The binder covered a surface of the target, a transposase from Nitrobacteraceae, that was built mainly from helices and bordered by strand and loop segments. This surface mixed aromatic and other hydrophobic side chains with several basic ones. The binder was a helical miniprotein of 90 residues. All structures and binding outcomes described here came from prediction rather than measurement.

Target sequence: MRKGRVLTDEIREKIEQLFASMQKPTAAKIARRLSLKENTVYWYALCNGLLSKKPPSYGRKPYQRNGITINPYTPEHDAMLTEMRIAGHGFTAIAEALTERFGIPRNPHSVHNRSIMLAATADESEAA

Starting binder sequence: SKEELKEAINEFIKLMDQFDGEYEPIIDYLEKFLEALENGISKDELEDYLEDLEDFKEASERVHDRSEPYFKEFYEKLDKVIEELRKLLQ

The predicted pose of the binder on its target:
């Protein structure tokens, strides 16, 4: 019976180490090795950008999901977001600027989450 | 109730779609949960979904600042799903 936190500092470190060191890491393989549920590892990896060596959605085109058009971030969006973050702009200002510059609606929480994913994948690339 | 749980799940999915595709795997998972609720779901399956959603919350809490207004809504919606799921298991 599992009643407490599963993602201790030790477990998180092991998950990250295995994603970095295994030749073809998957949440399933790592979960089996660590005796964890696959979804425990998968959700951690998703939220921390461990599932890909590049930011998600690089090169993807707009698509439909449940009747909603999803507009993935492009390299040009990412570059401007990063430049504005370095210059000290807040996420609301960045979302407005991206919307104006590219004509695709962006909101502050999407921009904030994207900045987290960009930072995580940059760290993973340096460690590799 | 089961209907309140379905409503909470749908509201969370709508919010997740605002992240421009970054949370597609959890959306897929929640859509399977909705299908299970429609087609009949065991108590054991409900407990598994609860455990998985609590794991997702734990993972996301590590990277989000819940004090930010837009992440506050994220956790309000997620907590509502978890709350309604716990009520069904009582």
């Amino acid at each position: 019976m599992r009643k407490g936190r599963v993602l201790t500092d030790e477990i998180r470190e092991k998950i990250e180490q295995l994603f970095a060191s295994m030749q073809k890491p998957t949440a399933a393989k790592i979960a089996r090795r660590l005796s964890l549920k696959e979804n425990t590892v998968y959700w951690y990896a998703l939220c921390n950008g461990l599932l890909s060596k590049k930011p998600p959605s690089y090169g993807r085109k707009p698509y439909q999901r449940n009747g909603i058009t999803i507009n993935p971030y492009t390299p040009e969006h990412d570059a401007m977001l990063t430049e504005m973050r370095i210059a000290g702009h807040g996420f609301t200002a960045i979302a407005e600027a991206l919307t104006e510059r590219f004509g695709i609606p962006r909101n502050p929480h999407s921009v904030h989450n994207r900045s987290i994913m960009l930072a995580a994948t940059a760290d993973e690339s340096e460690a590799a | 109730s089961k209907e309140e749980l379905k409503e909470a799940i749908n509201e969370f999915i709508k919010l997740m779609d605002q992240f421009d595709g970054e949370y597609e795997p959890i959306i897929d998972y929640l859509e399977k949960f909705l299908e299970a609720l429609e087609n009949g779901i065991s108590k054991d399956e409900l407990e598994d979904y609860l455990e998985d959603l609590e794991d997702f919350k734990e993972a996301s809490e590590r990277v989000h600042d819940r004090s930010e207004p837009y992440f506050k809504e994220f956790y309000e919606k997620l907590d509502k799903v978890i709350e309604e799921l716990r009520k069904l298991l009582q």

Each trial altered the binder and was compared with the current lead, which at first was the starting design.

Trial 1 introduced Pro25Arg in helix 2, where the proline packed against target Tyr42 and Leu46. In its presence, predicted binding was diminished. No reliable pose emerged, but a long, charged side chain was probably a poor match for this hydrophobic patch.

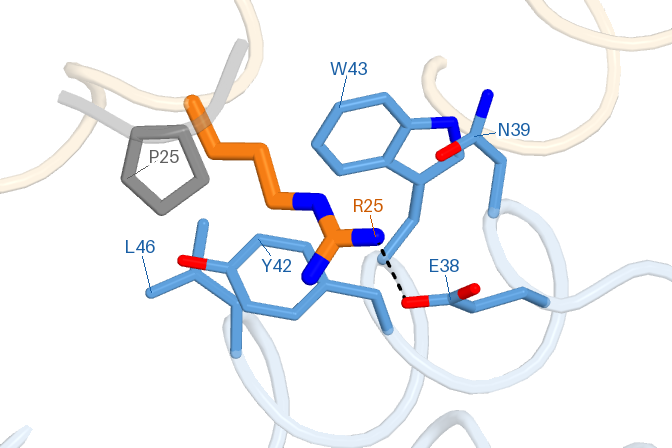
Pro25Arg near target Tyr42, Trp43 and Leu46, with the old side chain in gray, the new one in orange and target residues in blue. Here and below, any dashes link polar atoms that lie close in one sampled model; a bond that most other predictions lack is treated as absent in the text.

Trial 2 tested Glu22Lys, also in helix 2. The glutamate formed a salt bridge with target Arg114, hydrogen-bonded to Asn113 and lay against Met117. The sequence containing the lysine was predicted to bind more loosely. It could not be placed with confidence, although reversing the charge beside Arg114 would be expected to turn attraction into repulsion.

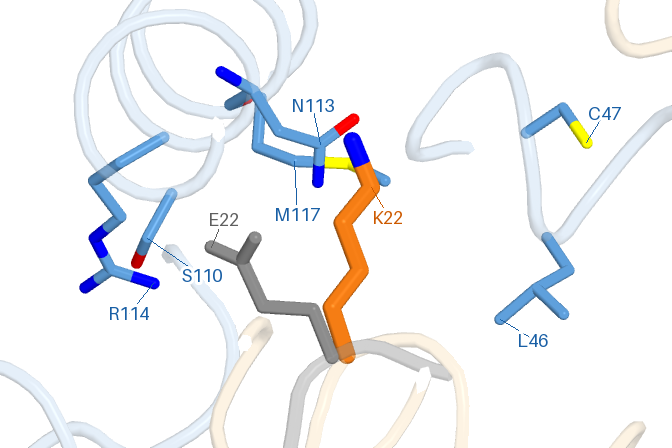
Glu22Lys, superposed on the earlier design's pose, near target Asn113, Arg114 and Met117.

Trial 3 combined Phe56Lys in helix 3 with Phe71Ile in helix 4. Phe56 rested on target Trp43 and Cys47, and Phe71 on target His112. The computed effect was strongly detrimental, and the binding mode was unresolved. The loss of aromatic packing was a plausible cause, but the two substitutions could not be judged separately.

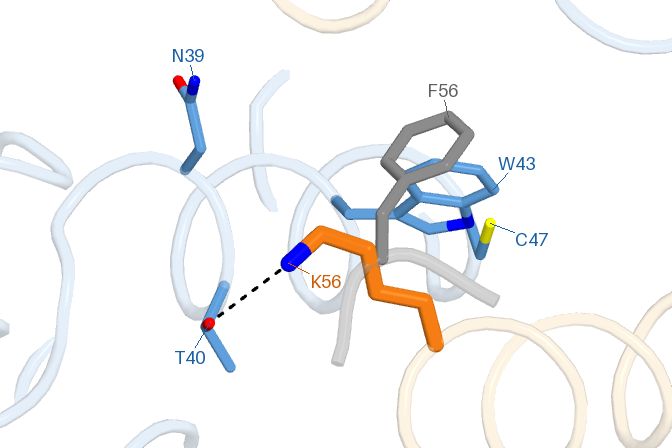
Phe56Lys near target Trp43 and Cys47.

Trial 4 made the substitution Ile27Trp in helix 2, where the isoleucine contacted target Arg65. For this binder, the change helped predicted binding greatly, and the variant became the current lead. The tryptophan packed against both Arg65 and Asn66, perhaps because its broad ring offered more surface to these polar side chains. Binder Glu51 also gained a salt bridge to target Arg5, so the benefit may not have been entirely local.

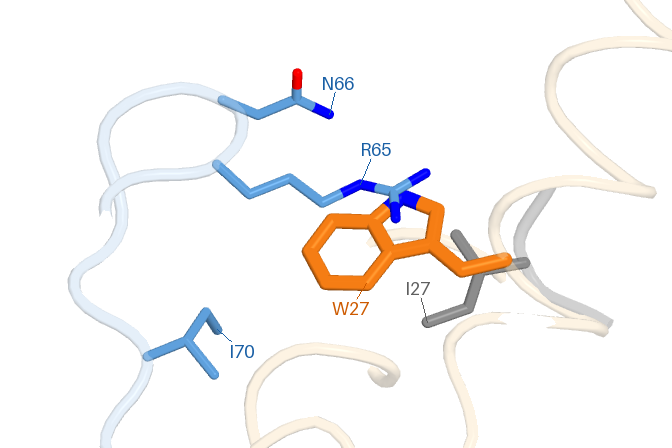
Ile27Trp near target Arg65, Asn66 and Ile70.

Trial 5 paired Ile26Lys in helix 2 with Tyr70Thr in helix 4. Ile26 lay against target Trp43, and Tyr70 against target Pro108 and His109. With both substitutions present, modelled binding was greatly diminished, and no dependable pose was found. Either the charge introduced beside Trp43 or the removal of the tyrosine ring could have been responsible.

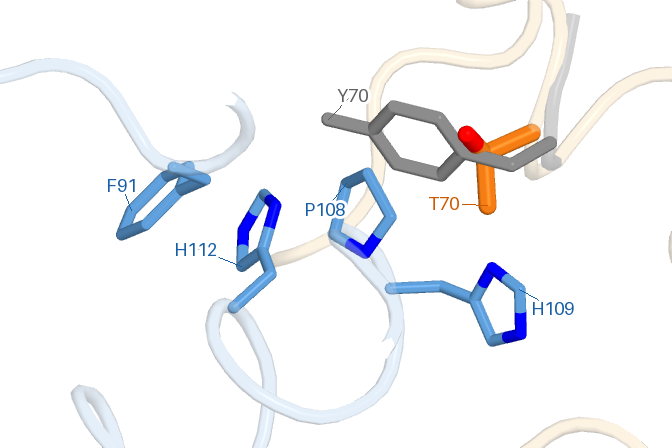
Tyr70Thr, superposed on the earlier design's pose, near target Pro108, His109 and His112.

Trial 6 examined Glu22Gly. In the current lead, the glutamate packed against target Asn113, Arg114 and Met117 and hydrogen-bonded to the Arg114 backbone. The glycine variant was predicted to bind much more loosely and had no well-defined pose. Because glycine added no positive charge, the result suggested that the glutamate itself was valuable, although glycine can also destabilize a helix.

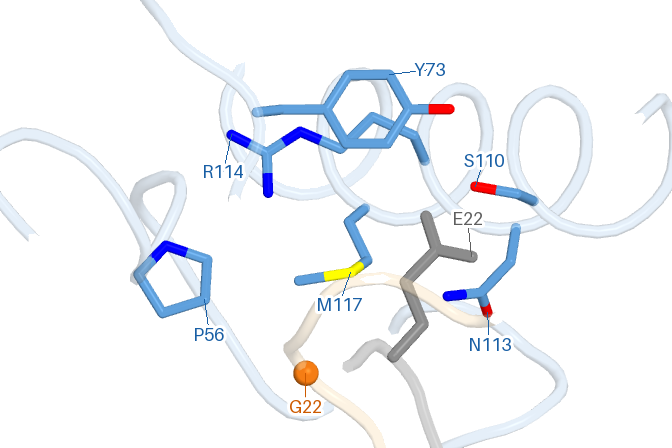
Glu22Gly near target Asn113, Arg114 and Met117.

Trial 7 introduced Gln18Met in helix 1, where the glutamine packed against target His109 and hydrogen-bonded to it. The substitution was computed to be strongly detrimental. Methionine kept the packing and gained a hydrogen bond between its backbone and that of target Ser110, but the bond to His109 disappeared. A similar length apparently could not compensate for the missing polar group.

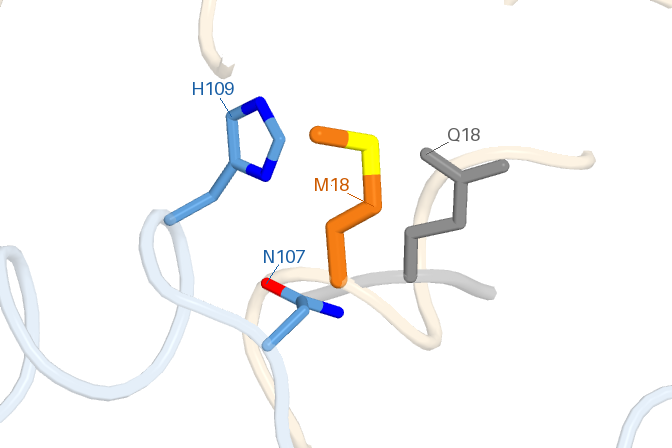
Gln18Met near target Asn107 and His109.

Trial 8 tested Glu51Tyr in helix 3. The glutamate formed salt bridges with target Arg5 and Lys37, and also contacted Arg5 through packing and a backbone hydrogen bond. Tyrosine severely hindered predicted binding, leaving the placement of the binder uncertain. A neutral ring presumably could not replace a carboxylate between these basic residues.

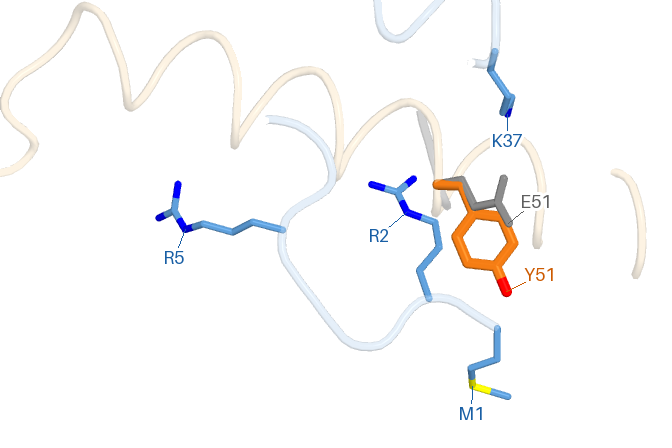
Glu51Tyr near target Arg2, Arg5 and Lys37.

Trial 9 made the substitution Phe71Ala, at a position where the ring now packed against target His109 and His112. In the presence of alanine, predicted binding fell sharply. The methyl group only grazed His109, and binder Gln18 lost its hydrogen bond to that residue. The histidines appeared to need a large side chain to pack against.

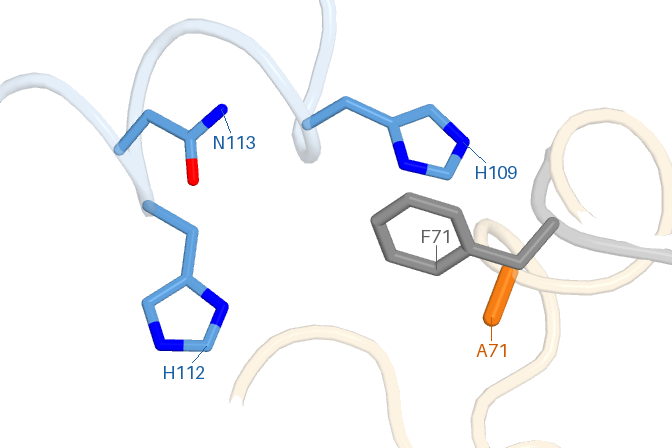
Phe71Ala near target His109, His112 and Asn113.

Trial 10 examined Glu31Arg in helix 2, where the glutamate formed a salt bridge with target Arg65. The resulting sequence was predicted to bind far more loosely. The new arginine made only marginal contact with target Asn66, and the salt bridge was gone. As at position 22, a positive charge seemed ill suited to a site facing an arginine.

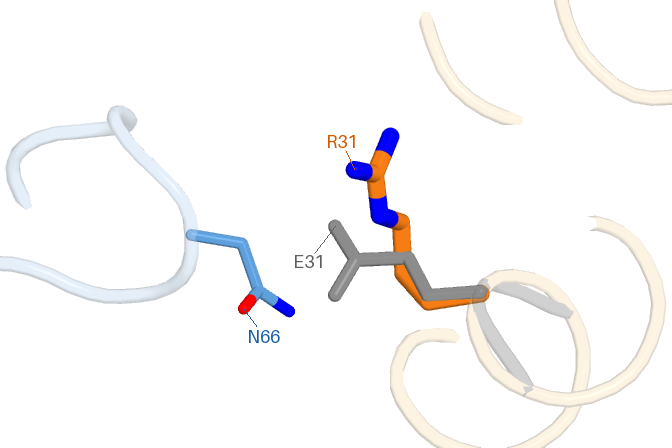
Glu31Arg near target Asn66, with the old binder superposed on the new pose.

Trial 11 introduced Asp17Phe in helix 1, where the aspartate touched target Ile68. The computed effect was detrimental. The phenylalanine packed against both Ile68 and Asn66, while binder Trp27 lost its contact with Asn66. The rings may have competed for that residue, but contacts also shifted at distant sites, and the cause remained unclear.

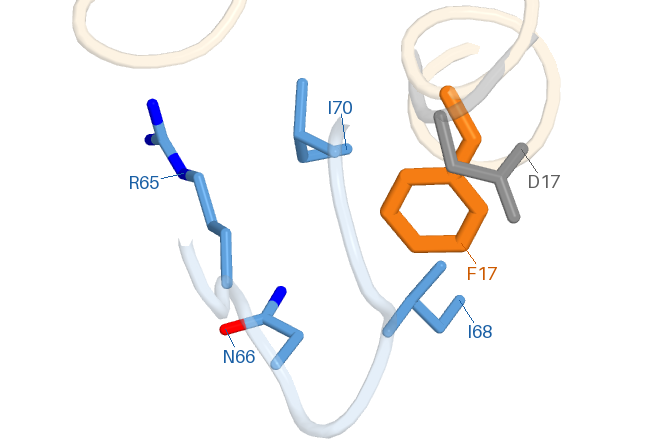
Asp17Phe near target Arg65, Asn66 and Ile68.

Trial 12 combined Gly21Tyr, at the start of helix 2, with Ser60Tyr in helix 3. Gly21 had little contact with the nearby target Tyr63 and Ile70, and Ser60 only brushed target Cys47. Together they helped predicted binding, and both were carried into the current lead. Tyr21 packed against target Arg60, while Tyr60 lay against target Cys47 and His109 and hydrogen-bonded to the latter. Binder Met16 gained packing on target Arg65, Ile68 and Ile70, although binder Asp20 lost its salt bridge to target Arg106. The larger side chains probably filled unused space, but neither could be credited alone.

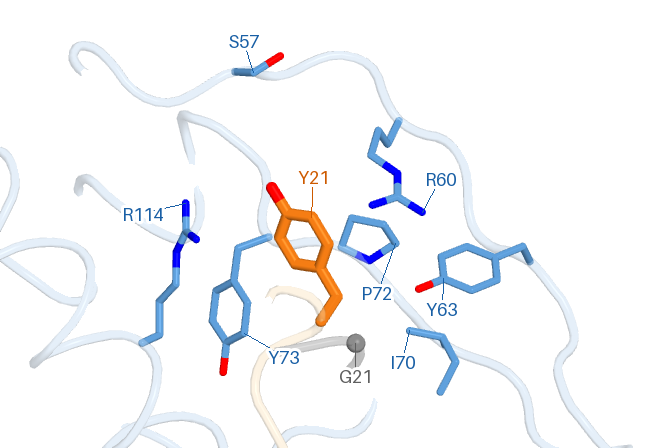
Gly21Tyr near target Ser57, Arg60, Tyr63 and Ile70.

Trial 13 tested Tyr70Arg. The tyrosine now packed against target Phe91, Pro108, His109 and His112 and hydrogen-bonded to His112. With arginine present, modelled binding was greatly diminished. The arginine retained that hydrogen bond and the contacts with Phe91 and Pro108, but no longer packed against either histidine. This suggested that the aromatic ring supplied something the hydrogen bond could not.

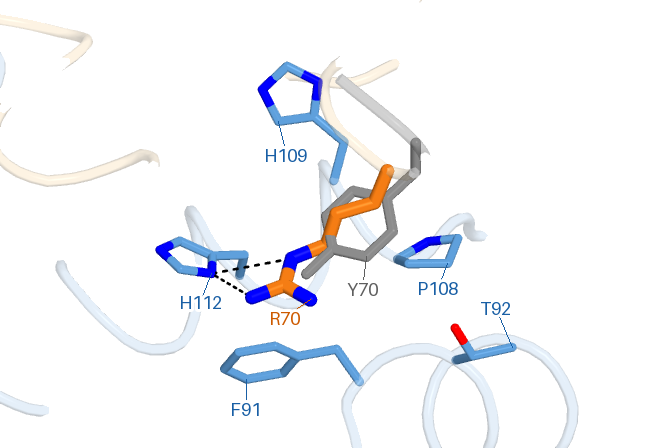
Tyr70Arg near target Phe91, Pro108, His109 and His112.

Trial 14 made the substitution Gln18His. In the current lead, the glutamine packed against target Asn107 and His109 without hydrogen-bonding to either. The sequence containing histidine was predicted to bind more tightly and became the current lead. His18 kept the packing, hydrogen-bonded to both residues and made a backbone hydrogen bond to target Ser110. Its rigid, polar ring probably positioned bonding groups better than glutamine did, whereas methionine had lacked them.

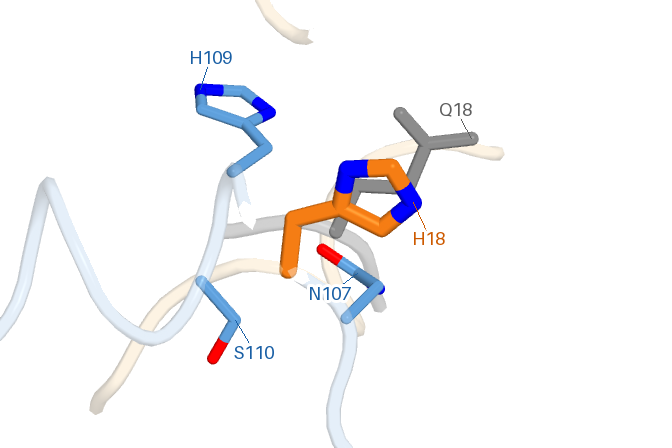
Gln18His near target Asn107, His109 and Ser110.

Trial 15 examined His18Ser, replacing the residue that engaged target Asn107, His109 and Ser110. The predicted effect was strongly detrimental. Serine scarcely reached His109 and made none of the former hydrogen bonds, while binder Asp20 lost its contacts with target Pro72 and Tyr73. Taken together, the variants at position 18 implied a need for both reach and polarity.

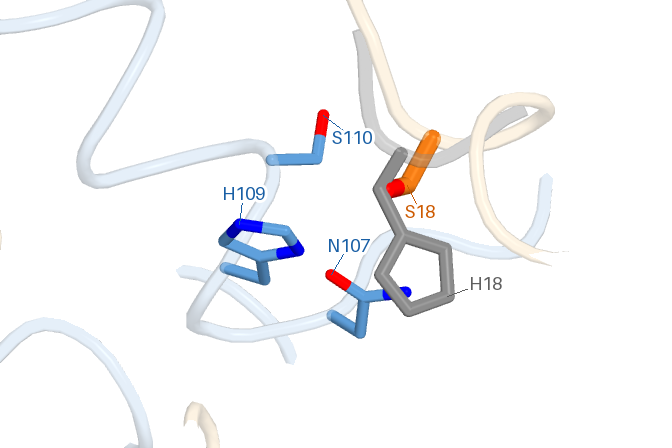
His18Ser near target Asn107, His109 and Ser110.

Trial 16 paired Glu22Met with Asp52Tyr in helix 3. Glu22 formed a salt bridge with target Arg114 and touched Met117, while Asp52 formed a salt bridge with target Lys37 and hydrogen-bonded to Asn39. The pair greatly hindered predicted binding. Met22 lay against target Leu46 and Lys53 instead, and Tyr52 against target Trp43. The new packing apparently did not offset the lost salt bridges, though the share of each substitution was unknown.

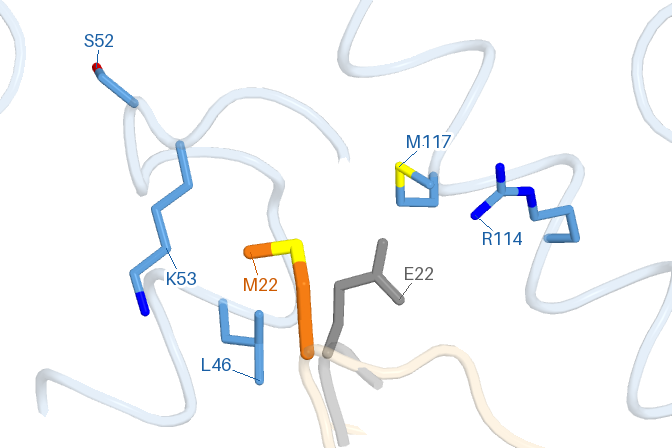
Glu22Met near target Leu46, Lys53, Arg114 and Met117.

Trial 17 combined Asp55Ser and Ala59Trp, both in helix 3. Asp55 formed a salt bridge with target Arg5 and hydrogen-bonded to Thr40, and Ala59 sat against target Cys47. In their presence, predicted binding was greatly diminished, and the complex could not be modelled reliably. Loss of the charge, crowding by the tryptophan or both could have accounted for this.

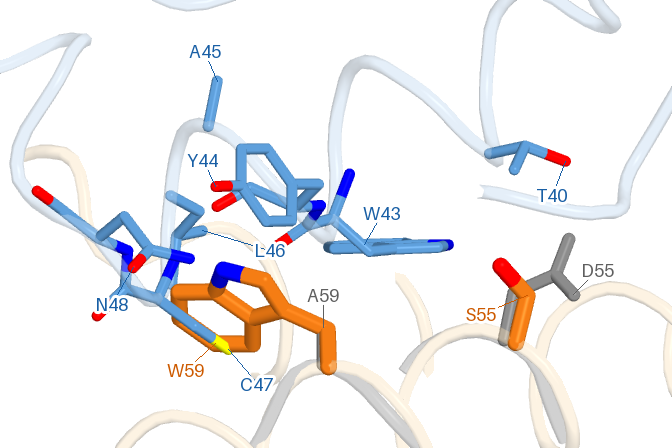
Asp55Ser and Ala59Trp, superposed on the earlier design's pose, near target Thr40, Trp43, Tyr44 and Cys47.

The best design overall was the lead from trial 14, which carried Gln18His, Gly21Tyr, Ile27Trp and Ser60Tyr. It was predicted to bind far better than the starting design, and its interface was modelled with confidence. Trp27 made no direct target contact in this model, which left the basis of its earlier benefit uncertain.

Final binder sequence: SKEELKEAINEFIKLMDHFDYEYEPIWDYLEKFLEALENGISKDELEDYLEDLEDFKEAYERVHDRSEPYFKEFYEKLDKVIEELRKLLQ

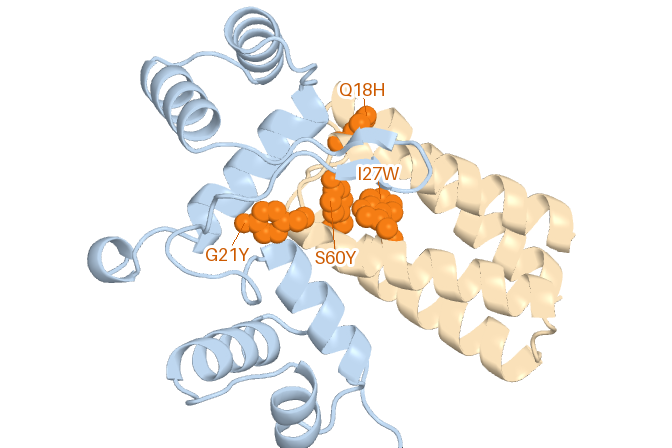
The whole final complex, with the target in pale blue, the binder in pale orange and side chains that differ from the start as orange spheres.

Overall, the predictions favored a binder that met the target's basic residues with acidic side chains: Glu22 at Arg114, Glu31 at Arg65, and Glu51 at Arg5 and Lys37. Binder Asp52 and Asp55 fitted this pattern but were changed only in pairs. Around target His109 and His112, the predictions favored aromatic rings at binder positions 70 and 71, together with a polar side chain of sufficient reach at position 18, where histidine did best. The hydrophobic patch of target Tyr42, Trp43, Leu46 and Cys47 appeared to suit nonpolar partners such as binder Pro25, Ile26, Phe56 and Ala59, although only Pro25 was tested alone. Added aromatic bulk was favored at position 27 and at positions 21 and 60 jointly, but not at 17 or 51. The changes to avoid, according to the predictions, were removing or reversing the acidic charges, placing positive charge against the hydrophobic patch, and giving up the rings that packed against the target's histidines.